Side-chain swaps in an antibody Fv against a helix-turn-helix protein

The target was a helix-turn-helix protein from Aminobacter sp. MSH1.

Target sequence: MITPEQCRAARALVDLSREELANLSGTAHRTIVDFERAARQPRAATLDALRRALEQAGVIFLADGEQIAGGAGVRMTVGNLPCT

Starting Fv, numbered sequentially along each chain: VH: DVQLQESGPSLVKPSQTLSLTCSVTGDSVSGNRWSWIRKFPGNRLEYMGYVSSGGRTGYNPSLKSRISITRDTSKNQYYLDLNSVTTEDTATYYCANRFFSYWGQGTLVTVSA VL: DIVLTQSPATLSVTPGNSVSLSCRASQSLGYNLHWYQQKSHESPRLLIKYANLRESGIPSRFRGRGRGTRFRLSINSVETEDFGMYFCQQRLTEPPTFGGGTKLEIK

In silico complex, binder last:
């Protein structure tokens, strides 16, 4: 399931507003606003619709440590917590 | 508001280097990807290449041995150099931003002896 | 390179009538297909991004649809300022590529 921060980052990579993502995904604009502000967790079907629309626009979502060839992007470091 | 404007000579002789400048206002050349596109007689559009943050470049393979795209962040400009031109390089040349939402007005460059 | 094939090459229409322009891709693009208008002596103008999202300031008579390999641009009730060239473009795979264009002209 994508996270609020992944959704914001993916939208930035392809230059989509929340309203434009709502149009592409068939999701209500308010739902995306509340999701990205972490105010509410949408249903799994809604999160899938958002992810699929962003993938169809050209975004690759990566699991931790996953290696997929693609264009320029950003990812979190593994293990933000102090621990080896 | 972002504006782009191409400048350079309108006539270039075969075998010479075609050199163009794109001047950008309303955005920083250093922070984004900036592209060159050309339109041939007969309305065929060709993406030529880009320069992006950190000075990284990417070129259309059809041009890679002849093309160079550079920038001067202090002047907020980026440049096209196309070496060893022929009459087949006659086209209108455009600069554009990353998502092609802003284009320059275009400059016609004729390659003729 | 991804090849985009536009059809028809020329489309003659009387103002007030509606038209549909076609763009076919040599491989799946998802939604990554964009439409441009270019009038004589002007720069290309982005009309539609990501197959169906109108750019700001574009009249609602312009509508994009499609996904994958087949895309259409519709213009309802064509106006005289709509005549010119229309290009599709993909940016999914480097290099970005353009279709050959459709000329929309007055009948």
């Amino acid at each position: 399931m994508i996270t609020p921060e992944q959704c914001r980052a993916a939208r930035a990579l392809v230059d989509l507003s929340r309203e434009e993502l709502a149009n592409l995904s068939g999701t209500a604009h308010r739902t995306i606003v509340d999701f990205e502000r972490a105010a509410r967790q949408p249903r799994a079907a809604t999160l899938d619709a958002l992810r699929r629309a962003l993938e169809q626009a050209g975004v690759i979502f990566l699991a931790d440590g996953e290696q997929i060839a693609g264009g320029a992007g950003v990812r979190m470091t593994v293990g933000n917590l102090p621990c080896t | 508001d972002v504006q782009l404007q191409e400048s350079g000579p309108s006539l270039v002789k075969p075998s010479q280097t075609l050199s163009l400048t794109c001047s950008v206002t309303g955005d920083s050349v250093s922070g984004n990807r900036w592209s060159w596109i050309r339109k041939f007689p007969g309305n065929r559009l060709e993406y030529m290449g880009y320069v992006s943050s950190g000075g990284r470049t990417g070129y259309n393979p059809s041009l890679k041995s002849r093309i160079s795209i550079t920038r001067d962040t202090s002047k907020n400009q980026y440049y096209l150099d196309l070496n060893s031109v022929t009459t087949e390089d006659t086209a209108t040349y455009y600069c554009a931003n990353r998502f092609f939402s802003y284009w320059g007005q275009g400059t016609l460059v004729t390659v003729s002896a | 390179d991804i090849v985009l094939t536009q059809s028809p090459a020329t489309l003659s229409v009387t103002p007030g009538n509606s038209v549909s322009l076609s763009c076919r891709a040599s491989q799946s693009l998802g939604y990554n297909l964009h439409w441009y208008q270019q009038k004589s002596h002007e720069s290309p103008r982005l009309l539609i991004k990501y197959a169906n999202l109108r750019e700001s300031g574009i009249p609602s008579r312009f509508r994009g649809r499609g996904r994958g390999t087949r895309f259409r641009l519709s213009i309802n009730s064509v106006e005289t300022e709509d005549f010119g060239m229309y290009f599709c473009q993909q940016r999914l795979t480097e290099p970005p590529t353009f279709g050959g264009g459709t000329k929309l002209e007055i009948k």

All structures here were computed, and every effect on binding is a prediction drawn from them, with nothing measured.

Under heavy F99L, in CDR-H3, predicted binding was worse than for the starting design, which remained the reference. Heavy Phe99 had rested against target Val14 and Asp15, where a helix gives way to a loop. With leucine, the Fv could not be placed reliably on the target. The smaller, branched side chain probably could not replace the broad face of the ring.

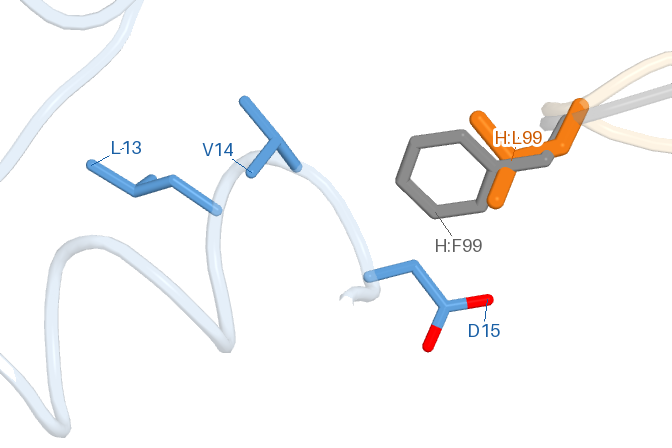
Heavy F99L beside target Leu13, Val14 and Asp15, with the old side chain gray, the new one orange and target residues blue. The close-ups each come from a single predicted structure, whose polar contacts are dashed; the description keeps to bonds found in a majority of the models.

The light Y31V variant, in CDR-L1, was predicted to associate more readily than the reference. Light Tyr31 had lain against target Leu24 and Gln56 and made a backbone-to-backbone hydrogen bond with the latter. Valine kept that bond and the Gln56 packing, while trading Leu24 for target Ala57. It may have fitted more snugly against the end of that helix. This variant became the reference.

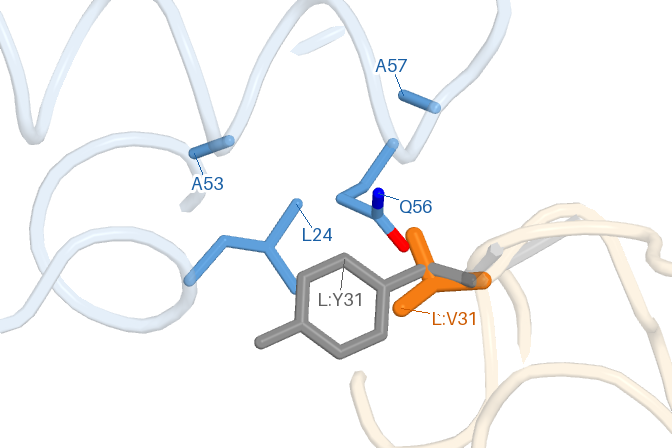
Light Y31V with target Leu24, Ala53, Gln56 and Ala57.

For the binder carrying heavy N32T/G54D and light P96V, modelled association was about on par with the reference. These positions, in CDR-H1, CDR-H2 and CDR-L3 respectively, made no lasting contact with the target before or after, which probably explains the indifference. The swaps were not kept.

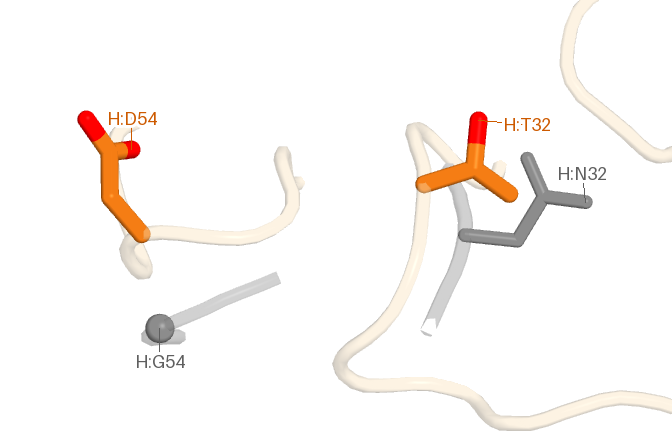
Heavy N32T/G54D, with no target residue near enough to be drawn.

Once heavy R98P and light N32D/L92N were in the sequence, predicted affinity was far lower, and the reference stood. Light Asn32 in CDR-L1 had hydrogen-bonded to the backbone of target Ala57, while heavy Arg98 in CDR-H3 and light Leu92 in CDR-L3 only grazed target Leu13 and Gly58, respectively. The variant gave no dependable binding geometry. Aspartate lacks the amide donor of asparagine, and proline could have distorted CDR-H3, but the three effects could not be separated.

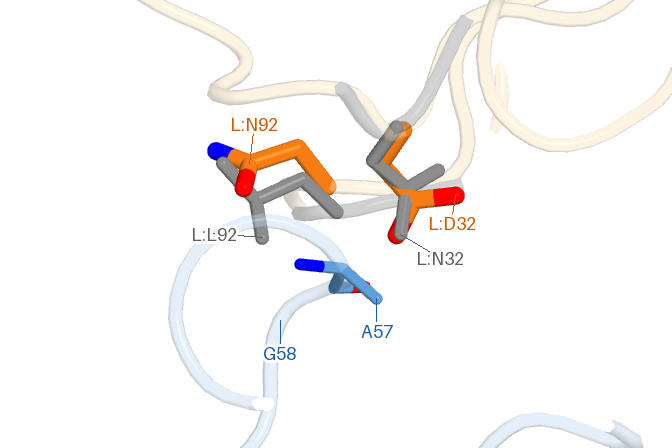
Light N32D/L92N laid onto the reference pose, with target Ala57 and Gly58.

With the reference as the baseline, light G30Y lowered computed affinity and was dropped. The CDR-L1 glycine had only brushed target Gln56. Tyrosine packed against that residue, but neighbouring light Val31 lost its contact with target Ala57. The ring, or the loss of glycine's flexibility, may have shifted the loop enough to cost more than the new contact gained.

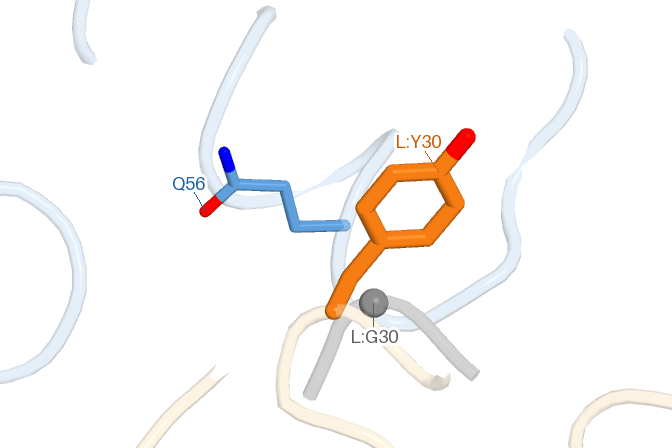
Light G30Y beside target Gln56.

Under light N32F, predicted binding was far worse, so asparagine stayed. Phenylalanine cannot make the side-chain hydrogen bond that had reached the backbone of target Ala57, and no convincing complex emerged. A large ring so close to the target's main chain may also simply have had no room.

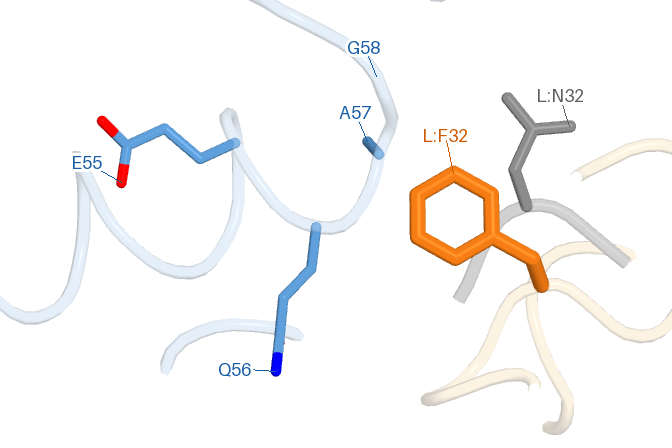
Light N32F with target Glu55, Gln56, Ala57 and Gly58.

The light G30P/N32H/L53R variant was expected to associate far less readily than the reference and was discarded. Light Leu53 in CDR-L2 had leaned on target Glu20 and Leu24, light Gly30 had skimmed target Gln56, and light Asn32 had bonded to target Ala57. Arginine might in principle pair with that glutamate, but the variant's placement was too uncertain to show any contacts. A stiffened CDR-L1, another ring at light 32 and lost hydrophobic packing were all plausible causes.

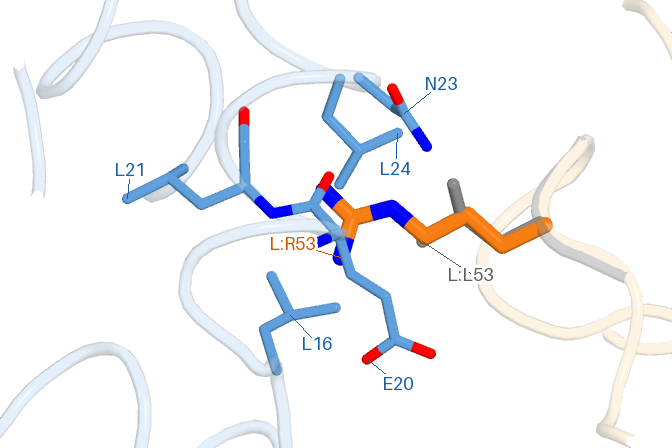
Light L53R laid onto the reference pose, with target Leu16, Glu20, Leu21, Asn23 and Leu24.

For the binder carrying light L29I/V31F/L53V, modelled association was strongly disfavored, leaving the reference unchanged. Light Leu29 had made only glancing contact with target Gln56, whereas light Val31 held target Gln56 and Ala57, and light Leu53 covered target Glu20 and Leu24. No reliable pose remained to compare. All three swaps preserved hydrophobic character, so shape was the likelier problem, though no single position could be blamed.

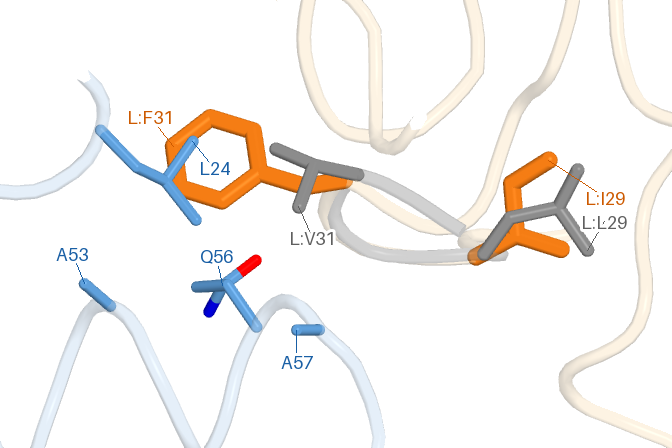
Light L29I/V31F with target Leu24, Ala53, Gln56 and Ala57.

Once heavy R98W was in place, expected affinity was much lower, and arginine was retained. Heavy Arg98 only grazed target Leu13 in the reference, and tryptophan made no persistent contact, a difference too small to explain the drop. In the starting design, however, the arginine had hydrogen-bonded to the backbone of that leucine, so its long, flexible donor side chain may have mattered more than the reference pose suggested.

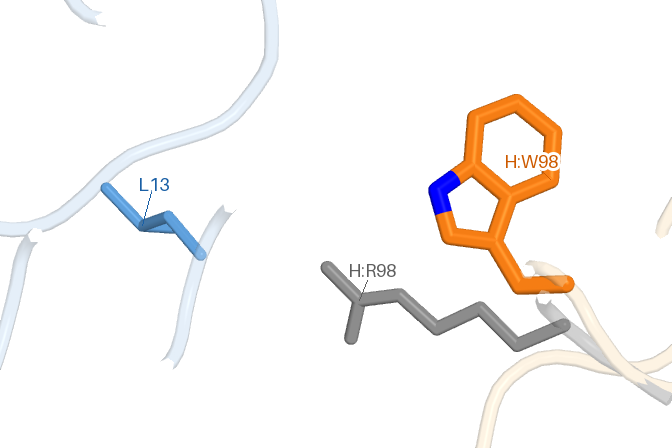
Heavy R98W beside target Leu13.

Relative to the reference, light N52I raised predicted affinity. The CDR-L2 asparagine had scarcely reached target Leu24. Isoleucine packed against it, and neighbouring light Leu53 gained a contact with target Asn23. Replacing a polar amide with a hydrocarbon probably gave the target leucine better hydrophobic cover. The design with light Y31V/N52I became the reference.

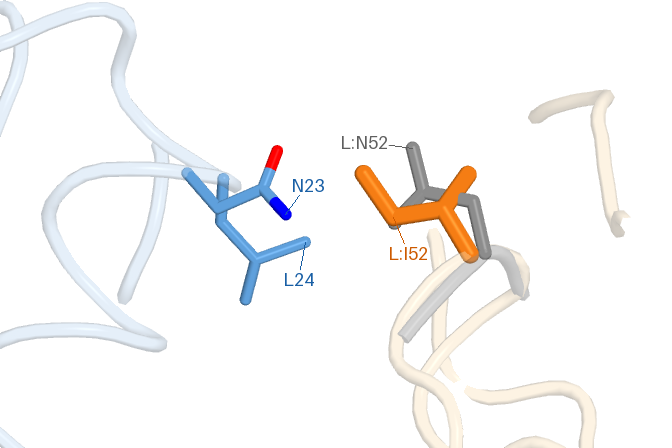
Light N52I with target Asn23 and Leu24.

Under light I52L, computed binding was essentially unaffected. Leucine lay against target Leu24 as isoleucine had, suggesting that hydrophobic character mattered more here than branching. A close approach between the like charges of light Glu55 and target Glu20 also disappeared, without evident net benefit. The reference kept isoleucine.

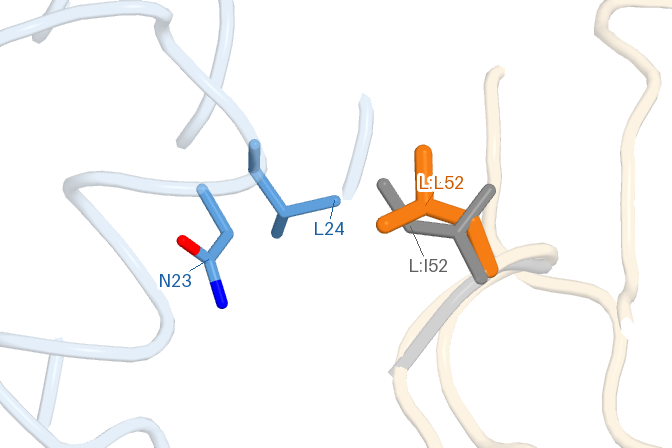
Light I52L with target Asn23 and Leu24.

The variant with heavy F99R and light G30E/L53F was predicted to associate far less readily and was not kept. Heavy Arg99 formed a salt bridge with target Asp15, light Glu30 packed against target Gln56, and light framework Arg67 gained a hydrogen bond to that glutamine. Against this, heavy 99 no longer covered target Val14. Light Phe53 kept target Glu20 and Asn23 but exchanged Leu24 for Leu16, and light Tyr50 and Ile52 lost target Leu24 too. The lost hydrophobic packing seemed to outweigh the polar gains, even with light Glu55 no longer close to target Glu20.

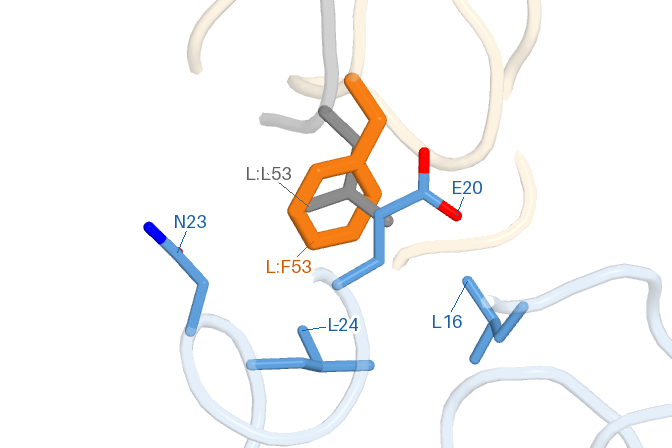
Light L53F with target Leu16, Glu20, Asn23 and Leu24.

For the binder carrying light N32G, modelled association was roughly level with the reference, which stayed as it was. Glycine gave up the hydrogen bond to target Ala57 and only brushed target Gln56, while light Tyr50 lost contact with target Leu24. The bond therefore appeared dispensable, or its loss was offset by added flexibility. That made crowding the better explanation for the earlier phenylalanine result.

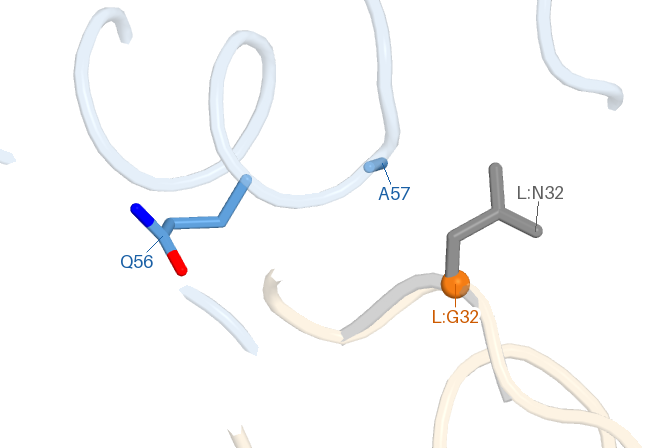
Light N32G with target Gln56 and Ala57.

Once light V31W/N32G/E55M was in the sequence, predicted affinity was higher, and this variant became the reference. Light Trp31 kept the backbone bond and packing with target Gln56 and reached target Leu24 in place of Ala57. Light Gly32 again gave up the Ala57 bond, and light Met55 in CDR-L2 removed the negative charge near target Glu20 without making a stable contact itself. Tyrosine at light 31 had touched the same residues as tryptophan yet fared worse than valine, so reaching Leu24 was not a sufficient explanation. Glycine may have made room for the indole, and charge relief may have helped, but neither idea was tested in isolation.

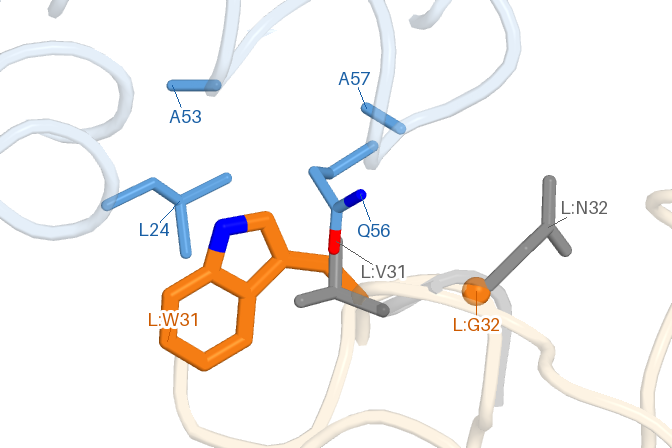
Light V31W/N32G with target Leu24, Ala53, Gln56 and Ala57.

With that reference as the baseline, light L29Y/W31V/K49N sharply lowered computed affinity and was rejected. Light Lys49, a framework residue, had formed salt bridges with target Asp15 and Glu20 and a hydrogen bond to the Asp15 backbone. Asparagine made none of these. Light Val31 returned from target Leu24 to Ala57, and light 29 stayed at the fringe of target Gln56. Losing the positive charge between two carboxylates was the likeliest cause, although the other swaps may have contributed.

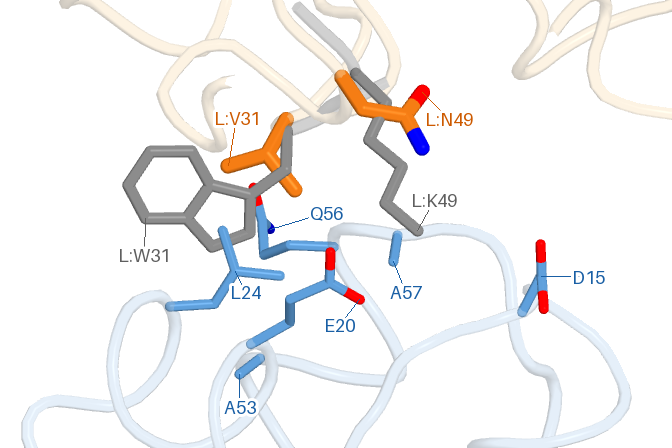
Light W31V/K49N with target Asp15, Glu20, Leu24, Ala53, Gln56 and Ala57.

The best design overall carried light Y31W/N32G/N52I/E55M with an unchanged heavy chain. It was predicted to bind far better than the start, and its interface was modelled with confidence.

Final sequence: VH: DVQLQESGPSLVKPSQTLSLTCSVTGDSVSGNRWSWIRKFPGNRLEYMGYVSSGGRTGYNPSLKSRISITRDTSKNQYYLDLNSVTTEDTATYYCANRFFSYWGQGTLVTVSA VL: DIVLTQSPATLSVTPGNSVSLSCRASQSLGWGLHWYQQKSHESPRLLIKYAILRMSGIPSRFRGRGRGTRFRLSINSVETEDFGMYFCQQRLTEPPTFGGGTKLEIK

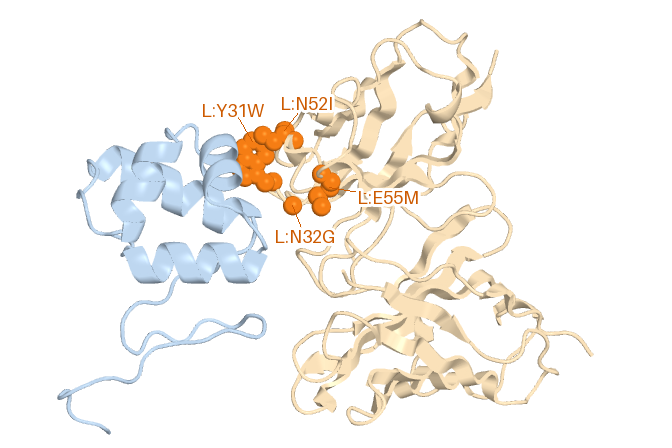
The whole final complex, with the target pale blue, the binder pale orange and the side chains that differ from the start as orange spheres.

Taken together, the predictions favored hydrophobic cover around target Leu24, supplied by light Trp31, Tyr50, Leu53 and either isoleucine or leucine at light 52. They favored lysine at light 49 between target Asp15 and Glu20, and possibly an uncharged residue at light 55. Hydrogen bonds to the target's backbone anchored the interface, from light 31 to Gln56, light Tyr50 to Val14 and heavy Arg98 to Leu13, while heavy Phe99 provided a ring over target Val14 and Asp15. Light 31 did well as valine beside Asn32 or as tryptophan beside Gly32.

The predictions argued against bulky rings at light 30 and 32, against tryptophan at heavy 98 and against giving up the ring at heavy 99. They also disfavored gaining polar contacts at the price of uncovering target Val14 and Leu24.